# Reading a Minibinder Edit by Edit Against a DUF6935 Domain-Containing Protein

The target is a DUF6935 domain-containing protein from Erysipelotrichia bacterium, and the binder is an 84-residue minibinder.

Target sequence: MEKTFTYEKIPQNVEELKALSNLHDEYEVASLVVLVLAAYEHNVEEMINMYDYLNGPSEVSRYQRQFIDDRLKGKEYVARSYFNGTSPENNYTPEIPYSITVRDNPYSYDQEGYVTLFITSSGADSDRKVQLRKKGDQYFLWECYLWPDIRIPVKDDPWA

Starting binder sequence: GSLAPSPDDTEEEKLARFERGLEILPAVVRNGLELAKSDRFESSLRALKDIEESAKAVGEPADARDARRTAGYLRQDREEYLRQ

A model of the two together, with the target as the first chain:
């Protein structure tokens, strides 16, 4: 199964993020992880606040904060690569409304209380994943695996 | 001293291993992409496993989870590098 979600804007803070979802649909929550990562290039502190909100009971440690900076600072296109319509050729620049497609596989629900969902990066050869954990009727980010490098934008490639 | 915990460790030895691991972990995180592409990949995974186990031995589950997460990121970076 796959589901596609569209958003008119990147949320600027936790209140705008809360307005987008009640966190009941795990595919929707996975798409929000992409949306929040994309907020990094606009406001790092609000991105961290929104990421913490998606983590729910799990704390975003100082350590995870340093990791996020190390992966996204100067590489903001990594986050944009998860939007449909992006590529190295267009500097991973999505059209608005932003569009994200989330997929499952036969093993997505194998661990009780968890779900693993997959999202394509236009700069990678295989899908990347997020793992969510259920609490009551809501889903929260448990582990995020959207961080590896991707093909650099054509505009930044001296051999392009 | 090894980072790997031992069943024979005293409480003082468990703490010392954990503290040494915490000195190493930030550098592994900052250099994760380079480590994933290098001949130090396997030794980095072993160090992270030892840090995770040392954190468990002293009752620090948050630090154990950070070490385990870092190992997961390193493996994923390696898989991606090998696909290129």
């Amino acid at each position: 199964m796959e589901k596609t979600f569209t958003y008119e804007k990147i949320p600027q803070n936790v209140e705008e993020l809360k307005a987008l979802s009640n966190l009941h649909d795990e595919y929707e929550v996975a798409s929000l992880v992409v949306l929040v990562l994309a907020a990094y290039e606009h406001n790092v502190e609000e991105m961290i606040n929104m990421y913490d909100y998606l983590n729910g009971p799990s704390e975003v440690s100082r350590y995870q904060r340093q990791f996020i900076d190390d992966r996204l600072k100067g590489k903001e296109y990594v986050a944009r690569s998860y939007f449909n319509g992006t590529s190295p050729e267009n500097n991973y620049t999505p059209e608005i409304p932003y569009s994200i497609t989330v997929r499952d596989n036969p093993y997505s629900y194998d661990q009780e209380g968890y779900v693993t969902l997959f999202i394509t990066s236009s700069g990678a050869d295989s899908d990347r994943k997020v793992q969510l954990r259920k609490k009551g009727d809501q889903y929260f980010l448990w582990e995020c695996y959207l961080w590896p490098d991707i093909r650099i934008p054509v505009k930044d490639d001296p051999w392009a | 001293g090894s980072l790997a915990p031992s069943p024979d460790d005293t409480e003082e030895e468990k703490l010392a291993r954990f503290e040494r691991g915490l000195e190493i972990l930030p550098a592994v995180v900052r250099n994760g992409l380079e480590l994933a592409k290098s001949d130090r990949f396997e030794s980095s995974l072993r160090a992270l496993k030892d840090i995770e186990e040392s954190a468990k031995a002293v009752g620090e589950p948050a630090d154990a989870r950070d070490a385990r997460r870092t190992a997961g990121y390193l493996r994923q970076d390696r898989e991606e590098y090998l696909r290129q």

Both the complexes and the verdicts on binding here are computed, inferred from modelled structures and how favourable their interfaces look, and nothing has been measured.

## Y73M

What's the verdict on Y73M, an edit in the binder's helix 3?

Prediction: Unfavourable, with much weaker binding. In the parent sequence, Tyr73 lies against three aromatic residues of the target: Phe67, Tyr145 and Trp147. The model can't place Met73 reliably, so its own contacts can't be read. Methionine is greasy but has no ring, and the likely loss is aromatic packing in an aromatic pocket. The parent sequence keeps Tyr73.

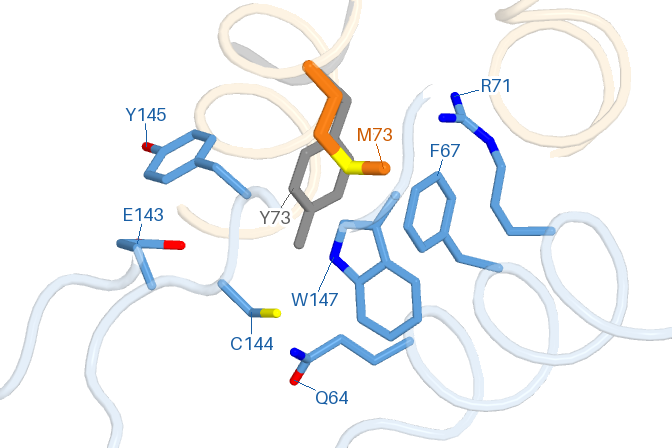
Close-up of Y73M, the variant laid onto the earlier design's pose, with the old side chain in gray, the new one in orange and target residues Phe67, Tyr145 and Trp147 among those in blue. Throughout, dashed lines are the polar contacts of just the one model drawn; the text goes by what most predictions agree on, which may be fewer bonds.

## T70N

Does T70N, also in helix 3, favour binding or disfavour it?

Prediction: Favours it, and by a large margin. Thr70 has no steady contact with the target, and Asn70 makes only a glancing one with the target's Phe67. Next door, the binder's Arg69 now also rests on the target's Gln64. These are small changes for so large a predicted gain, and the contacts don't fully explain it. The edit is carried forward, so the parent sequence now has Asn70.

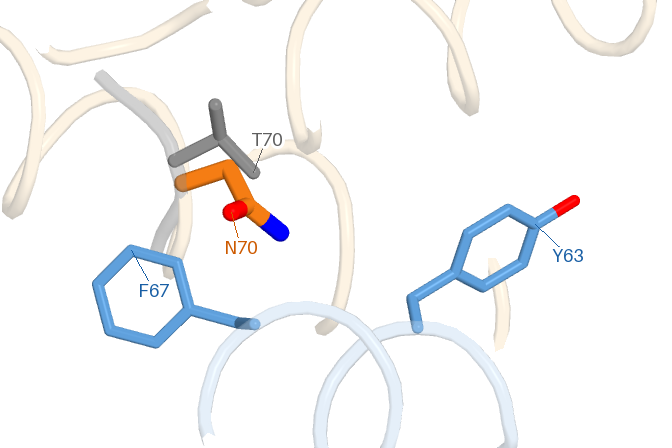
Close-up of T70N, with target residues Tyr63 and Phe67.

## R69Q

Had the designers chosen R69Q, would the binder have held onto the target more firmly?

Prediction: No, far less firmly. Arg69 packs against the target's Gln64 and Glu143 and forms a salt bridge with Glu143. Gln69 stays beside Glu143 and hydrogen-bonds to it, but a neutral side chain can't form the salt bridge. The neighbours shift too: the binder's Arg68 takes up a salt bridge with Glu143, while Arg65 loses its own, along with its packing on the target's Trp142. Losing the positive charge at 69 probably contributes. Arg69 stays.

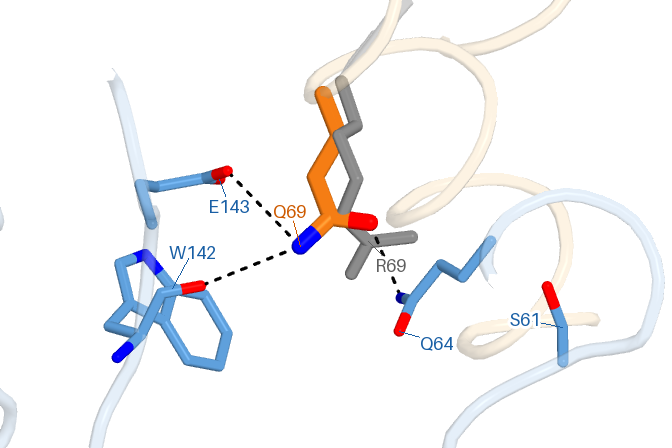
Close-up of R69Q, with target residues Ser61, Gln64, Trp142 and Glu143.

## R69N

Is binding to the target preserved, improved, or reduced following R69N?

Prediction: Reduced, and heavily. The starting point is the same Arg69, paired with the target's Glu143 and packed beside Gln64. The variant gives no dependable placement for Asn69, so what it touches is unknown. Asparagine is both neutral and much shorter than arginine, so it is poorly suited to replace either the charge or the reach. The parent sequence is unchanged.

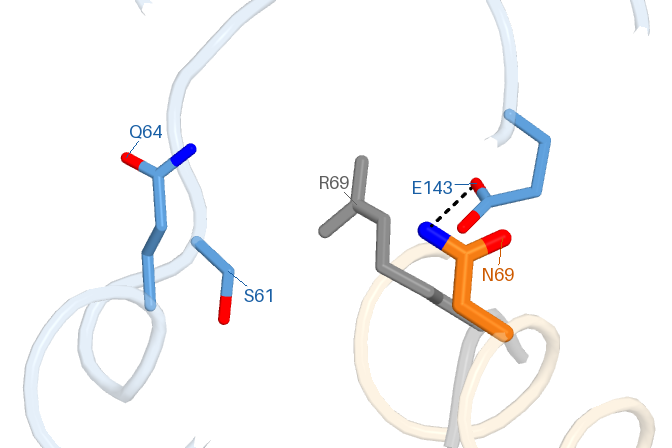
Close-up of R69N, with target residues Ser61, Gln64 and Glu143.

## E80K

What's the verdict on E80K, towards the far end of helix 3?

Prediction: Unfavourable, with much weaker binding. Glu80 forms a salt bridge with the target's Arg128 and packs against Pro148. The modelled pose of Lys80 is too uncertain to interpret. Still, the edit swaps a negative charge for a positive one facing a positive partner, so repulsion where there was attraction is a reasonable inference. Glu80 remains.

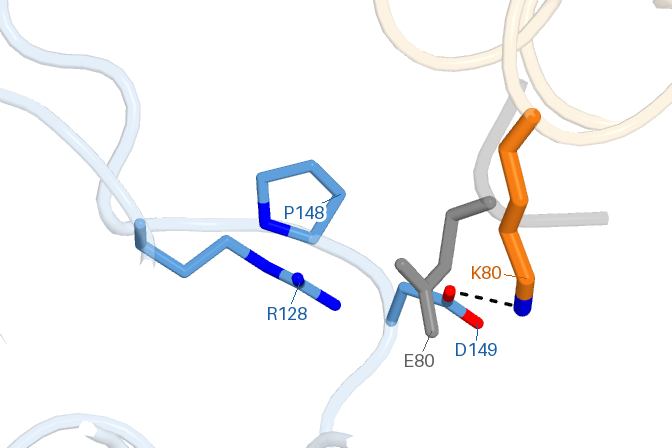
Close-up of E80K, with target residues Arg128, Pro148 and Asp149.

## D66N

Does D66N favour binding or disfavour it?

Prediction: Disfavours it, strongly. In helix 3, Asp66 hydrogen-bonds to the target's Ser61 and packs on Tyr63. Asn66 keeps the packing, but the hydrogen bond is gone from the model. Over in helix 1, the binder's Pro26 also loses its contact with Tyr63. Asparagine is nearly the same size as aspartate but lacks its charge, which suggests that the charge matters here. The edit is dropped.

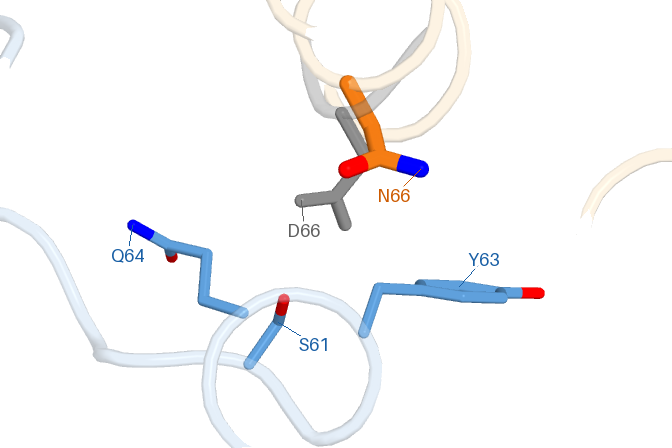
Close-up of D66N, with target residues Ser61, Tyr63 and Gln64.

## L25E

Had the designers chosen L25E, in helix 1, would the binder have held onto the target more firmly?

Prediction: No, far less firmly. Leu25 packs on the target's Tyr63, and Glu25 still does. What disappears lies elsewhere: the salt bridge from the binder's Lys37 to the target's Asp149, and the hydrogen bond from Asp66 to Ser61. A charged side chain is a poorer match than a greasy one for the face of an aromatic ring, which may be part of the cost. Leu25 stays in the parent sequence.

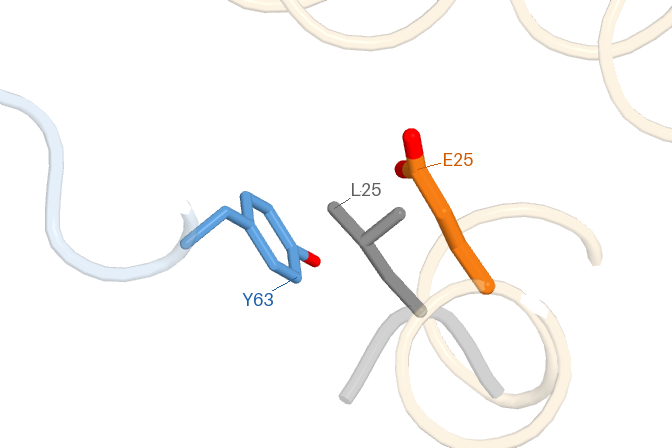
Close-up of L25E, with target residue Tyr63.

## L33Q

Is binding to the target preserved, improved, or reduced following L33Q?

Prediction: Reduced. Leu33, in helix 1, packs on the target's Arg71 and Asp149, and Gln33 keeps only Arg71. Contacts are reshuffled around it. The binder's Leu22 reaches Arg62 and makes a hydrogen bond to Tyr63 through its own backbone, and Arg30 gains a salt bridge with Asp70. Against that, Lys37 loses its salt bridge with Asp149, Arg65 its hydrogen bond to Ser58, and Asp66 its packing on Tyr63. Swapping a greasy side chain for a polar one seems to cost more than the new contacts repay. Leu33 is kept.

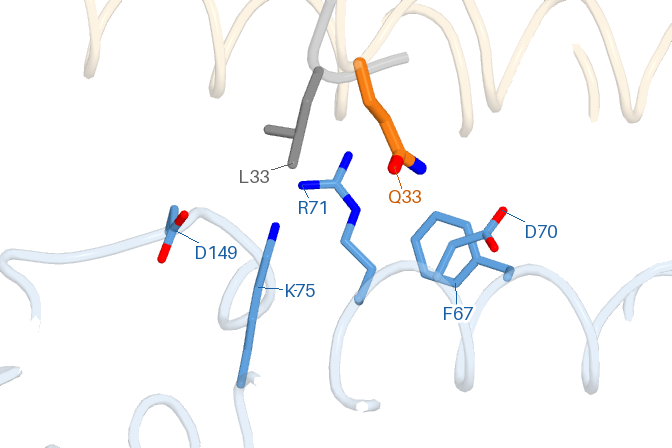
Close-up of L33Q, with target residues Phe67, Asp70, Arg71, Lys75 and Asp149.

## V29F

What's the verdict on V29F, one turn before Leu33 in helix 1?

Prediction: Unfavourable, with weaker binding. Val29 packs on the target's Phe67. Phe29 does as well, and adds Tyr63. On contacts alone this looks like a gain, so they don't explain the result. One possibility is that the larger ring is too bulky for the space that valine fills. The parent sequence keeps Val29.

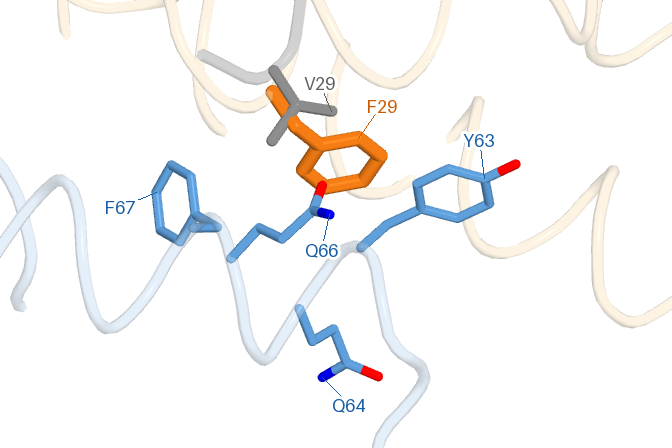
Close-up of V29F, with target residues Tyr63, Gln64, Gln66 and Phe67.

## R65V

Does R65V, in helix 3, favour binding or disfavour it?

Prediction: Disfavours it, strongly. Arg65 is busy: it hydrogen-bonds to the target's Ser58 and to the backbone of Trp142, packs on Trp142, and forms a salt bridge with Glu143. The variant's pose is too unsure to show what Val65 does. Even so, valine's small, uncharged side chain can form neither a salt bridge nor a hydrogen bond, so those roles would go unfilled. Arg65 stays.

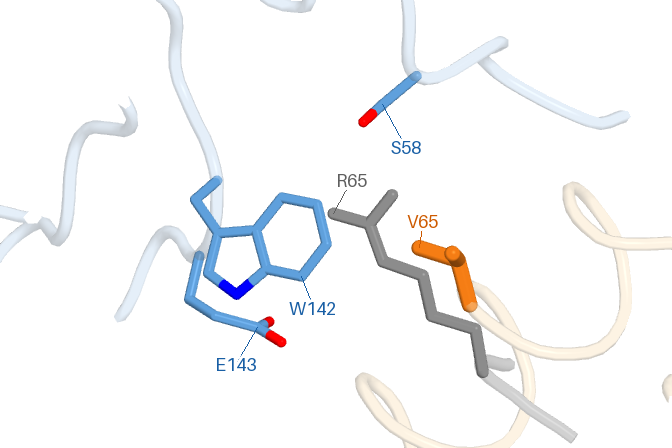
Close-up of R65V, with target residues Ser58, Trp142 and Glu143.

## R69K

Had the designers chosen R69K, keeping the positive charge, would the binder have held onto the target more firmly?

Prediction: No, far less firmly. Locally, Lys69 looks like a fair stand-in for Arg69. It packs on the target's Gln64 and Glu143, keeps the salt bridge with Glu143, and adds a hydrogen bond to the backbone of Trp142. But Arg68 now forms a salt bridge with Glu143 as well, and Arg65 loses its own. Positive charge at 69 is evidently not sufficient in the model, and the disturbed partnership between Arg65 and Glu143 may be why. Arg69 remains.

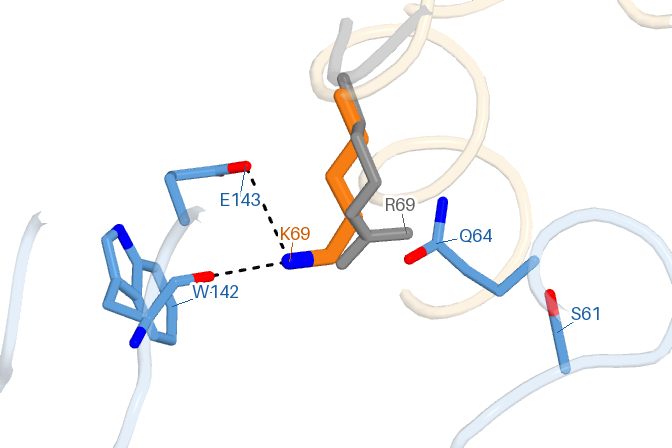
Close-up of R69K, with target residues Ser61, Gln64, Trp142 and Glu143.

## P26S

Is binding to the target preserved, improved, or reduced following P26S?

Prediction: Improved. Pro26, in helix 1, packs on the target's Tyr63. Ser26 makes only light contact with Tyr63 and Gln66, while the binder's Val29 gains packing on Gln66. The smaller side chain may let the neighbouring part of the helix settle closer, though the contacts give only a partial explanation. This edit is carried forward, and the parent sequence now has Ser26 as well as Asn70.

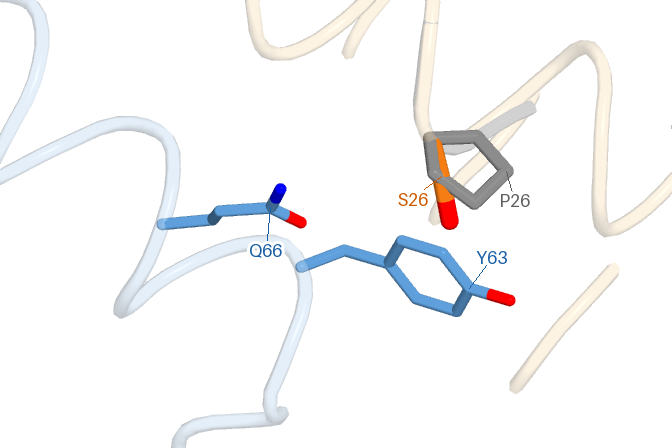
Close-up of P26S, with target residues Tyr63 and Gln66.

## K37R

What's the verdict on K37R, in helix 1?

Prediction: Neutral. Binding's essentially unchanged. Lys37 forms a salt bridge with the target's Asp149, and so does Arg37. The binder's Leu33 no longer packs on Asp149, with no clear penalty. Both side chains are long and positively charged, which is probably why either one serves. With no gain to bank, Lys37 stays.

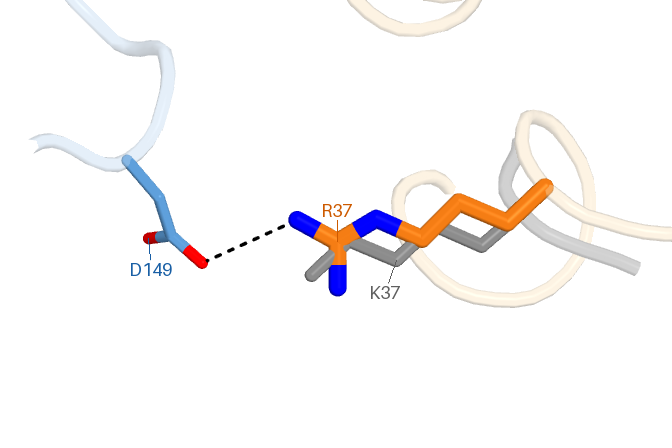
Close-up of K37R, with target residue Asp149.

## R20A

Does R20A, near the start of helix 1, favour binding or disfavour it?

Prediction: Neither, it seems. Arg20 has no steady contact with the target, and neither does Ala20. Removing a large charged side chain that isn't engaging the target would be expected to matter little. The parent sequence keeps Arg20.

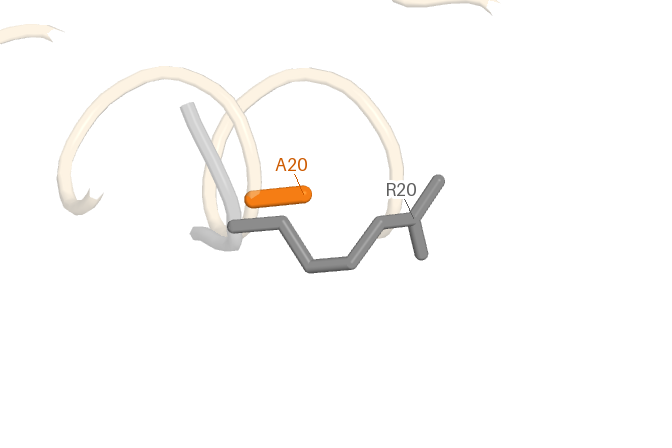
Close-up of R20A, with no target residue close enough to be drawn.

## R69L

Had the designers chosen R69L, would the binder have held onto the target more firmly?

Prediction: No, less firmly. Leu69 still packs on the target's Gln64 and Glu143, but being uncharged it can't keep Arg69's salt bridge with Glu143. Arg68 picks one up, while Arg65 loses both its salt bridge with Glu143 and its hydrogen bond to Ser58. Packing alone doesn't appear to replace what arginine does here. Arg69 stays.

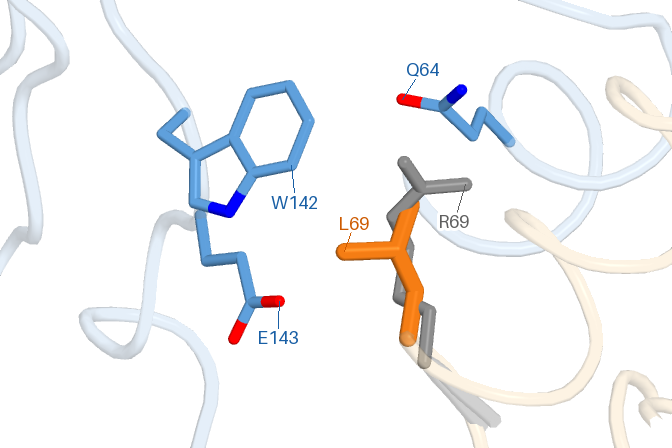
Close-up of R69L, with target residues Gln64, Trp142 and Glu143.

## The best design

The best design is the starting sequence with two edits, T70N and P26S. It is predicted to bind far better than the start.

Final binder sequence: GSLAPSPDDTEEEKLARFERGLEILSAVVRNGLELAKSDRFESSLRALKDIEESAKAVGEPADARDARRNAGYLRQDREEYLRQ

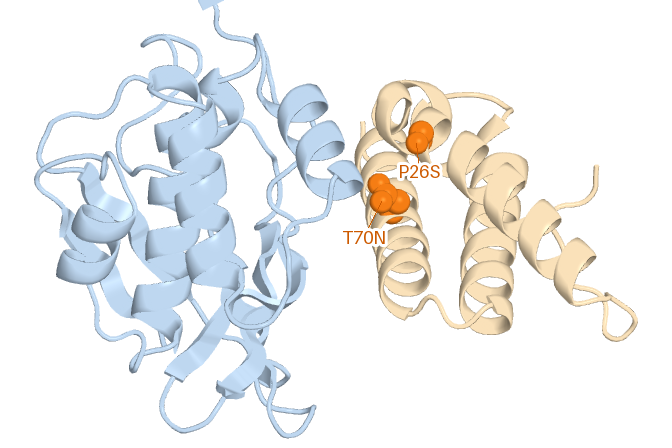
The whole final complex, with the target in pale blue, the binder in pale orange, and the side chains that differ from the start shown as orange spheres.

## What this target wants from a binder

The predictions favour a charged helix 3 beside a greasier helix 1.

In helix 3, position 69 is the best tested: arginine is favoured over glutamine, asparagine, lysine and leucine, so neither charge nor packing is enough alone. The other helix 3 positions rest on one substitution each. Arg65 is favoured over valine, facing Trp142 and Glu143. Asp66 is favoured over asparagine, near Ser61 and Tyr63. Glu80 is favoured over lysine, opposite Arg128. Tyr73 is favoured over methionine, among Phe67, Tyr145 and Trp147. Asparagine at 70 helps for reasons that stay unclear.

In helix 1, the predictions favour leucine at 25 and 33 over the charged or polar residue tried, and valine at 29 over bulkier phenylalanine. Serine beats proline at 26. Position 37 accepts lysine or arginine opposite Asp149, and position 20 appears free to vary.

What to avoid, then, is reversing a charge that has a partner, putting polar or charged groups where leucine packs, and judging an edit by its own contacts alone. Lys69 and Phe29 both look well placed, yet both are predicted to weaken binding.